Side-chain preferences of a nanobody against a transglutaminase-like protein

The nanobody covers a largely helical surface on a transglutaminase-like domain-containing protein from Candidatus Dojkabacteria, where leucine and isoleucine side chains lie among charged and polar ones. All structures and outcomes described here come from computation, not from experiment.

Target sequence: MLITGPKEQEINKYLNSGPQTHITEGIQKIVSGIEGTNLEKTKKILDLGSSLVERKGFDREVFRKRTASEILKDGFITGCTDAALLFVALARATNIPAKYVETIDEQWLKEGGDLIRGHVYSQIFDDITNKWIWVDPLNCQFDAPPIGRIIYKEGLDSWDIGIRDFDSLKKAFKEFRKQIELNNSR

Starting nanobody: QVQLVETGGGLVQAGGSLRLSCAASGNISSLRVMGWFRQAPGKQRELVAAITKKGYPFYADSVKGRFTISRDNTKGSVYLQMNSLKPEDTAVYYCAADTDVALFYRMEYWGRGTQVTVSS

Computed backbone of the complex, before any changes:
């Protein structure tokens, strides 16, 4: 069957490389032995991804600035963004449509403040049920919907949604909060 | 500066087993992938198996289910348990390592090799 509908074209968009999530030869080789349904492959990719890197704490110098292949070369993640970037690149390399999903803590939207609070998830497309399934790459959790958080934006990666460093994250989240306040005062 | 030294090769009858060992020395804390390649006479060197620092293995299709790779990060060692050996497994086996897991199929550091001969 040829894929011609807008819904299928939108799903297939998430097979593509993003500006931070190029599918390199190394990434293809790493996942070349992963087979199964999209759900089965996702669980294997979560296990694989955790084996490829060490966890380190927040680092402003690398925050949102590395590609998936640079994260692999460096051998460490600094948080949920890095884990999600690696995960979506690996997933797409196995032909799983995978979204990078930036979310914001509902508590921070209510309270505000200089300490930005959110979390980055992925969604993978289950082609058997025709549903998007939430995944938390940092915590290696399958079917993990974002409790207490709302979606800010979804896309191919952080650079695709316009966030390139800590300062651009703060600006984006503060503007989003202002727009919610304006909408609520209507 | 990494040096890799293989041991455990030898002559074995088809159906038998061998265990290869590789000891790394030098700047070993940076090695994020280690593995084994082999080269039979007149053939190109090929990946046999590789393993990440956290223990995730990669295997060539020709050895899946017969060979098991393992790693001891404390000793800086990698091992290849070879079971159900066949004459076509006859080759020089090389230990290899890299700092970049994405390069596991061509790695930077190499040992001198150890001969494995499987008689029919």
């Amino acid at each position: 069957m040829l894929i011609t509908g807008p819904k299928e074209q939108e799903i297939n968009k998430y097979l593509n490389s993003g500006p931070q999530t190029h599918i390199t030869e190394g990434i293809q080789k790493i996942v070349s032995g992963i087979e199964g349904t999209n759900l089965e492959k996702t669980k294997k990719i979560l296990d694989l991804g955790s084996s490829l890197v060490e966890r380190k704490g927040f680092d402003r110098e690398v925050f949102r600035k590395r590609t998936a292949s640079e994260i692999l070369k460096d051998g460490f993640i600094t948080g949920c963004t890095d884990a999600a970037l690696l995960f979506v690149a690996l997933a797409r390399a196995t032909n799983i449509p995978a979204k990078y999903v930036e979310t914001i803590d509902e508590q921070w939207l209510k309270e505000g403040g200089d300490l930005i609070r959110g979390h980055v998830y992925s969604q993978i497309f289950d082609d058997i049920t025709n549903k998007w399934i939430w995944v938390d790459p940092l915590n290696c959790q399958f079917d993990a919907p974002p409790i207490g958080r709302i979606i800010y934006k979804e896309g191919l990666d952080s650079w695709d949604i316009g966030i390139r460093d800590f300062d651009s994250l703060k600006k984006a989240f503060k503007e989003f909060r202002k727009q919610i306040e304006l909408n609520n005062s209507r | 500066q990494v040096q890799l030294v293989e041991t455990g090769g030898g002559l074995v009858q088809a159906g038998g087993s061998l265990r290869l060992s590789c000891a790394a020395s030098g700047n070993i804390s940076s090695l994020r992938v280690m593995g084994w390649f082999r080269q039979a006479p007149g053939k190109q060197r090929e990946l046999v198996a590789a393993i990440t620092k956290k223990g995730y293995p990669f295997y060539a299709d020709s050895v899946k289910g017969r060979f098991t790779i393992s790693r001891d990060n404390t000793k800086g060692s990698v091992y290849l348990q070879m079971n159900s050996l066949k004459p076509e497994d006859t080759a020089v086996y090389y230990c290899a390592a890299d700092t970049d897991v994405a390069l596991f199929y061509r790695m930077e550091y190499w040992g001198r090799g150890t001969q494995v001969t499987v008689s029919s």

Residues are numbered sequentially along each chain, without an antibody numbering scheme. Each round is compared with the parent, the best design up to that point.

1. D100N, in CDR3, is predicted to improve binding. Both Asp100 and its uncharged counterpart Asn100 lie against target Lys73, so the contacts do not explain the gain. The negative charge appears dispensable despite the neighboring lysine. This variant becomes the parent.

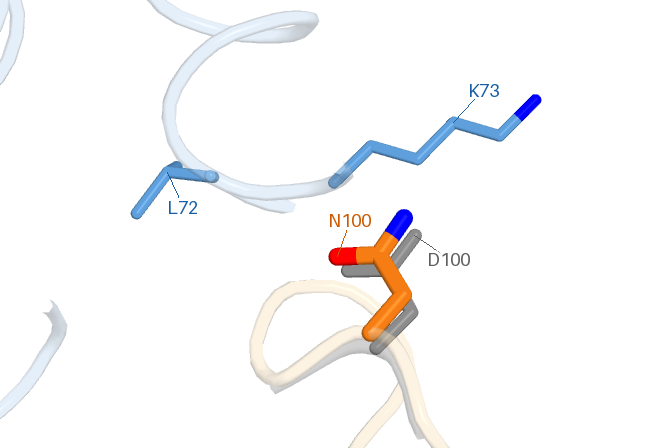
D100N beside target Leu72 and Lys73, with the old side chain in gray, the new one in orange and target residues in blue. Dashes in these pictures mark polar contacts in a single prediction; the description keeps to bonds found in a majority of the models.

2. With T52V/N100D/A102E, predicted affinity increases. Ala102 in CDR3 rested on target Gly26; the longer Glu102 also reaches Ser69 and Leu72 and hydrogen-bonds to Thr24, Ser69 and the Ile27 backbone. In CDR2, Val52 grazes target Ser51 and Leu52 as threonine did. Asp100 stays against Lys73, while binder Val101 loosens from Leu52. The new hydrogen bonds are a plausible source of the gain, though no substitution is isolated. All three are carried forward.

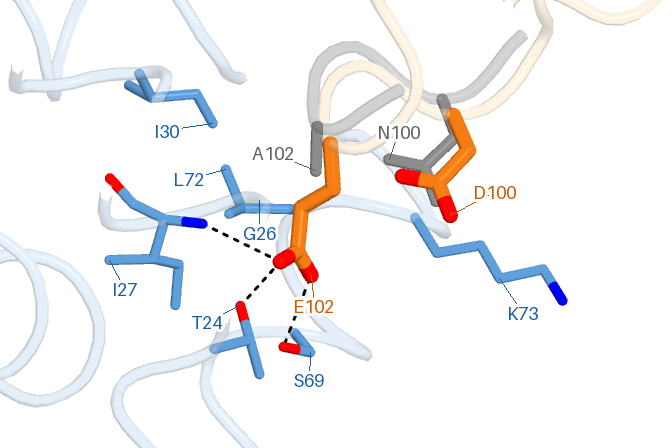
A102E and N100D with target Thr24, Gly26, Ile27, Ile30, Ser69, Leu72 and Lys73.

3. Y105E, in CDR3, is disfavored by the calculation. Tyr105 lies against target Lys29, whereas glutamate finds no lasting partner, and the contacts of binder Arg32 rearrange. A ring resting on the lysine's aliphatic stem seems more useful here than an opposite charge.

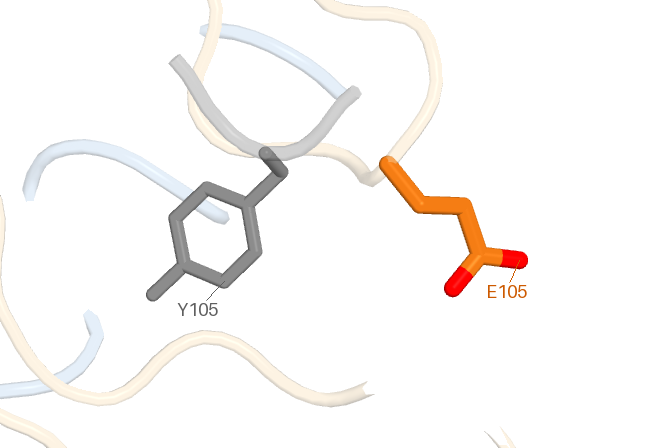
Y105E, with the old binder laid onto the new pose and no target residue near enough to be drawn.

4. Predicted affinity is lower for E102A/R106N/E108R, all in CDR3. Ala102 loses the glutamate's hydrogen bonds and only brushes target Gly26, Ile30 and Leu72. Positions 106 and 108 make no persistent target contact before or after. Loss of Glu102 is therefore the likeliest cause, although the other substitutions may act indirectly.

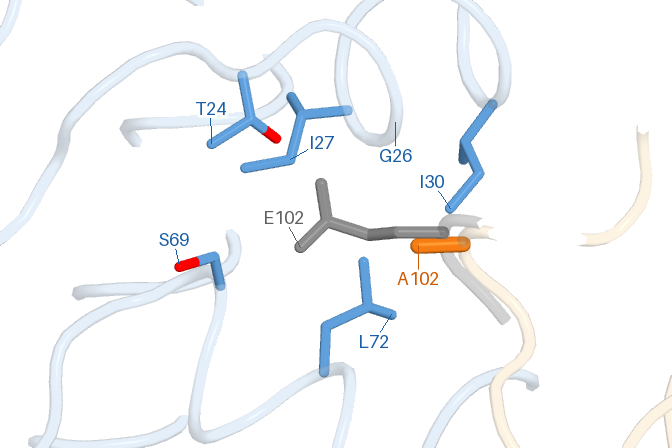
E102A with target Thr24, Gly26, Ile27, Ile30, Ser69 and Leu72.

5. D100N, now in the presence of Val52 and Glu102, is predicted to be beneficial. Position 100 keeps its contact with target Lys73. Binder Glu102 loses its Ile27 backbone bond and its packing on Ser69, but still hydrogen-bonds to Thr24 and Ser69. The contacts again offer no reason for the gain, yet asparagine is preferred to aspartate in both backgrounds. The new parent carries T52V/D100N/A102E.

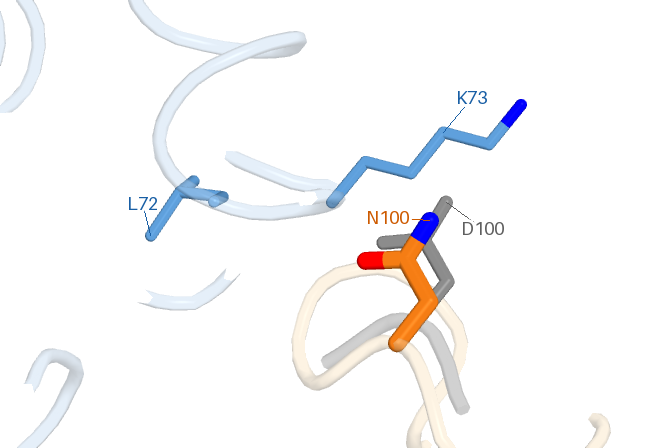
D100N with target Leu72 and Lys73.

6. Y105L is predicted to impair binding severely. In this parent Tyr105 spans target Glu25 and Lys29, while leucine merely grazes Glu25. Binder Phe104 also loses target Ile30, and Arg32 shifts. Hydrophobicity alone apparently cannot replace the reach and flat face of tyrosine.

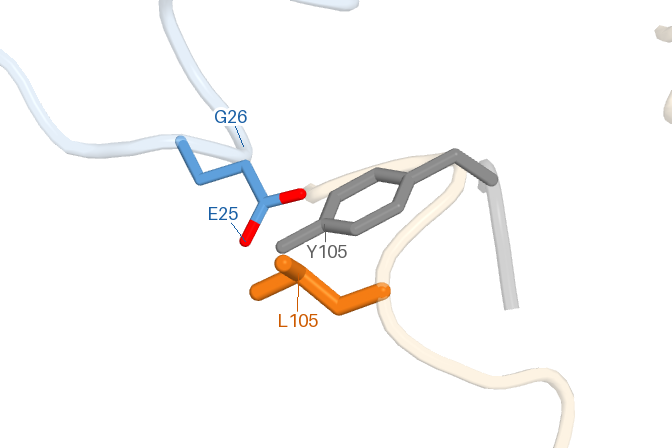
Y105L near target Glu25 and Gly26, with the old binder laid onto the new pose.

7. N100S is strongly disfavored by the calculation. Asparagine sits against target Lys73, but serine makes only glancing contact with Leu72 and Lys73. It may be too short to fill the position, and packing gained by binder Phe58 and Glu102 does not compensate.

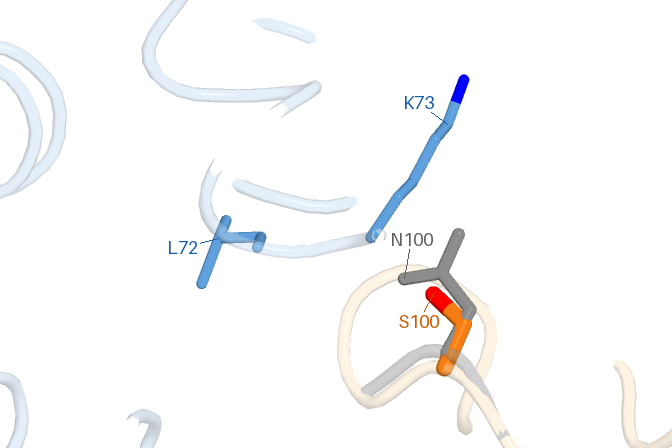
N100S with target Leu72 and Lys73.

8. For E102F, predicted affinity decreases sharply. The ring contacts target Gly26, Ile30, Ser69 and Leu72, but cannot form the glutamate's hydrogen bonds to Thr24 and Ser69. Binder Arg32 also changes partners. Broader nonpolar contact seems a poor exchange for an acceptor that engages both hydroxyl-bearing residues.

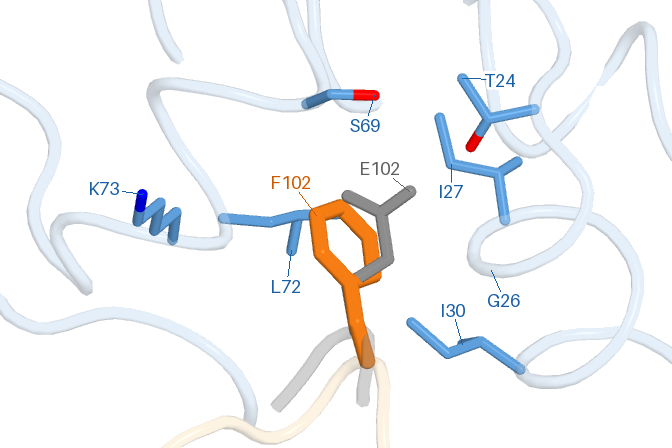
E102F with target Thr24, Gly26, Ile27, Ile30, Ser69, Leu72 and Lys73.

9. F58D, in CDR2, is predicted to be highly deleterious. Phe58 rests on target Ile30, whereas the aspartate variant yields no reliable binding geometry, so its contacts cannot be described. Replacing a ring with a short, charged group beside isoleucine would be expected to sacrifice hydrophobic burial.

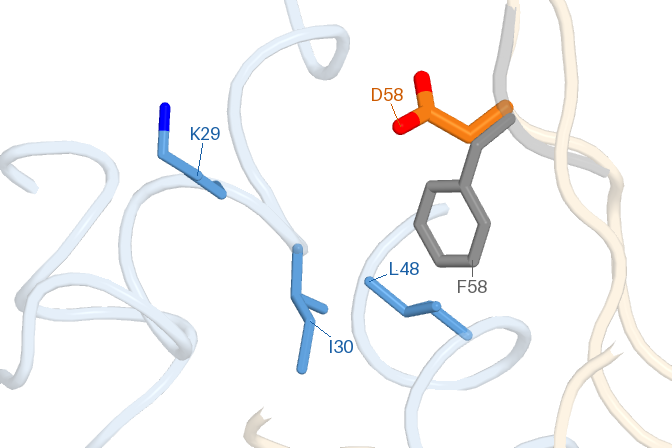
F58D near target Lys29, Ile30 and Leu48, with the variant laid onto the earlier design's pose.

10. N100L gives a much lower predicted affinity. Although similar to asparagine in size, leucine scarcely reaches target Lys73. Binder Arg32 also loses Gly75, and Tyr105 loses Glu25. Together with the serine result, this suggests that both shape and polarity matter at position 100.

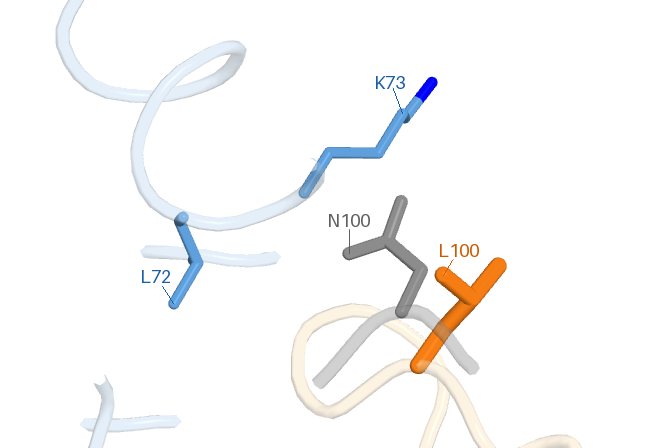
N100L with target Leu72 and Lys73.

11. Y56F/N100W/F104L is predicted to impair binding greatly. In CDR2, Phe56 keeps the tyrosine's contacts with target Leu48 and Ser51 and adds Asp47. In CDR3, Trp100 still meets Lys73, while Leu104 retains Ile30 but loses Lys29. Binder Arg32 shifts, and Tyr105 leaves Glu25. The bulky tryptophan is a reasonable suspect given the sensitivity of position 100, but the effects cannot be separated.

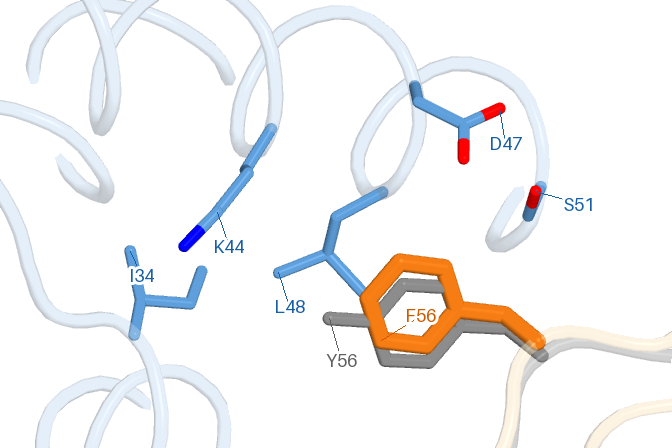
Y56F with target Ile34, Lys44, Asp47, Leu48 and Ser51.

12. R32A, in CDR1, is predicted to be neutral, and the parent is retained. Arg32 hydrogen-bonds to the backbone of target Asp74 and lies against Gly75; alanine keeps neither contact. These interactions seem to contribute little, so their loss in other rounds is unlikely to explain those outcomes.

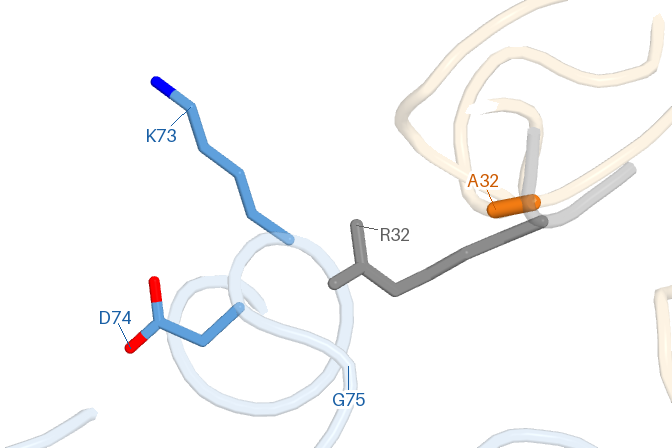
R32A with target Lys73, Asp74 and Gly75.

13. With Y105A, predicted affinity decreases. Alanine still touches target Lys29 but no longer reaches Glu25. The penalty is milder than for leucine, which largely loses both, so side-chain size alone does not account for the preference. Tyrosine may be favored because it covers more of this helix face.

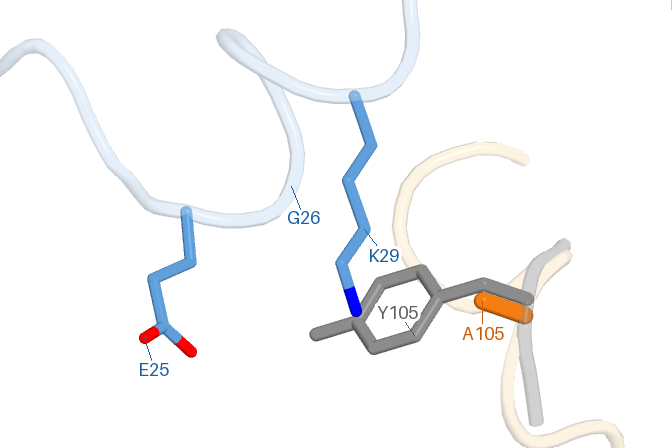
Y105A with target Glu25, Gly26 and Lys29.

14. The calculation strongly disfavors F58Y/N100D/V101F. In the parent, Phe58 contacts target Ile30, Asn100 contacts Lys73, and Val101 in CDR3 skims Ile30, Leu52 and Leu72. The variant cannot be placed on the target with confidence. Asp100 permitted a defined complex earlier, so the added hydroxyl at 58 or crowding at 101 may be responsible, but neither is tested alone.

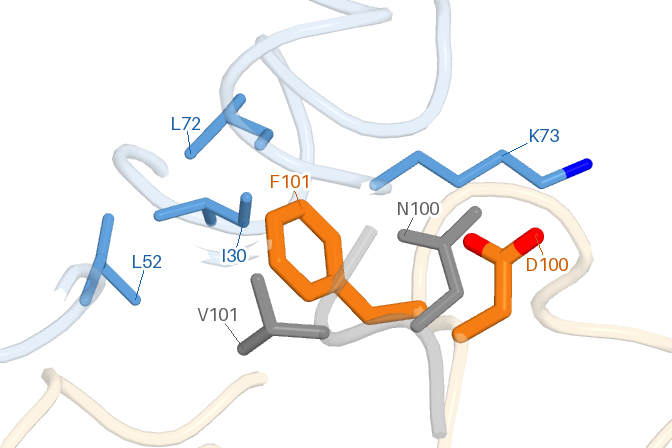
V101F and N100D with target Ile30, Leu52, Leu72 and Lys73.

15. E102Y is predicted to be very deleterious. Tyrosine keeps a hydrogen bond to target Thr24 and contacts Gly26, Ser69, Leu72 and Lys73, but the hydrogen bond to Ser69 disappears. Binder Tyr105 also loses Glu25. As with phenylalanine, a bulky neutral ring appears less suited to this site than a flexible carboxylate.

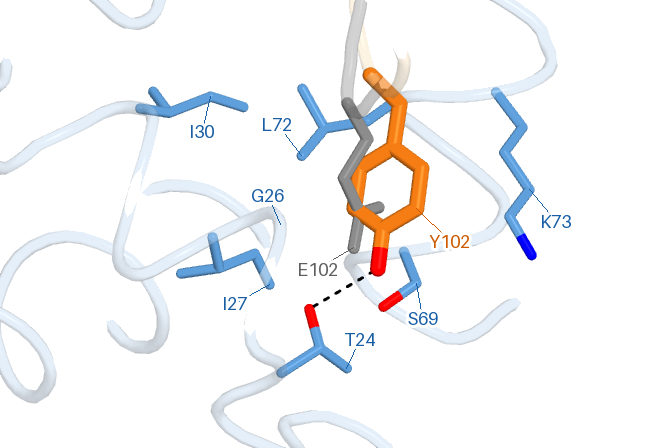
E102Y with target Thr24, Gly26, Ile27, Ile30, Ser69, Leu72 and Lys73.

16. F104M leaves predicted affinity essentially unchanged and is not carried forward. Methionine keeps the phenylalanine's contact with target Ile30 but not with Lys29, and binder Tyr105 loses Glu25. Added packing of binder Phe58 on Leu48 and Val101 on Ile30 may offset these losses. Position 104 therefore does not seem to require a ring.

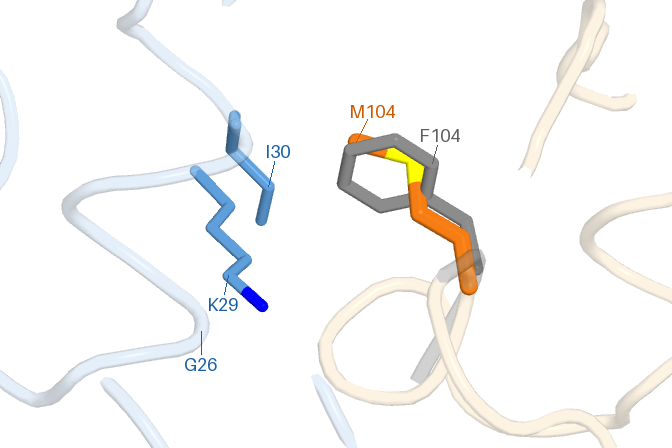
F104M with target Gly26, Lys29 and Ile30.

The best design overall is the parent from round 5, T52V/D100N/A102E. Its interface is modelled with confidence, and its predicted affinity is far higher than that of the starting nanobody.

Final nanobody: QVQLVETGGGLVQAGGSLRLSCAASGNISSLRVMGWFRQAPGKQRELVAAIVKKGYPFYADSVKGRFTISRDNTKGSVYLQMNSLKPEDTAVYYCAADTNVELFYRMEYWGRGTQVTVSS

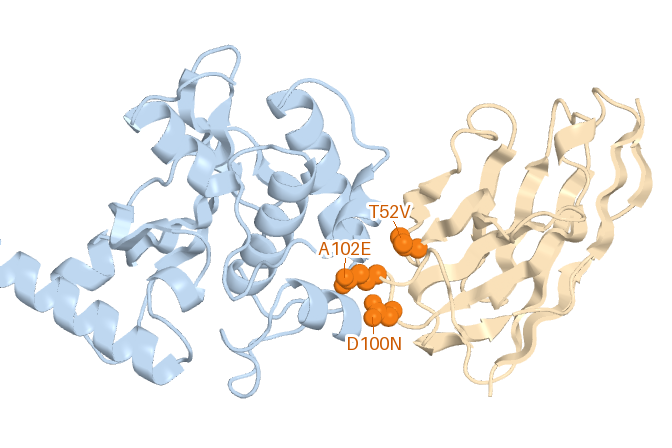
The final complex, with the target in pale blue, the binder in pale orange and side chains that differ from the start as orange spheres.

Against this target, the predictions favor a binder that pairs specific polar contacts with nonpolar coverage of Ile30. In CDR3, they favor glutamate at 102 to hydrogen-bond with target Thr24 and Ser69, asparagine at 100 against Lys73, and tyrosine at 105 across Glu25 and Lys29. Target Ile30 is covered by binder Phe58 and by position 104, where phenylalanine and methionine serve about equally.

In CDR2, Lys54 forms a salt bridge with target Glu54 and hydrogen-bonds to the backbone of Ser50 and Val53, while Tyr56 lies on Leu48 and Ser51. Neither is varied alone, nor is Val52, so their individual contributions remain open. Binder Arg32 appears dispensable. The predictions argue against aromatic rings at 102, aspartate at 58, aspartate, serine or leucine at 100, and glutamate, leucine or alanine at 105.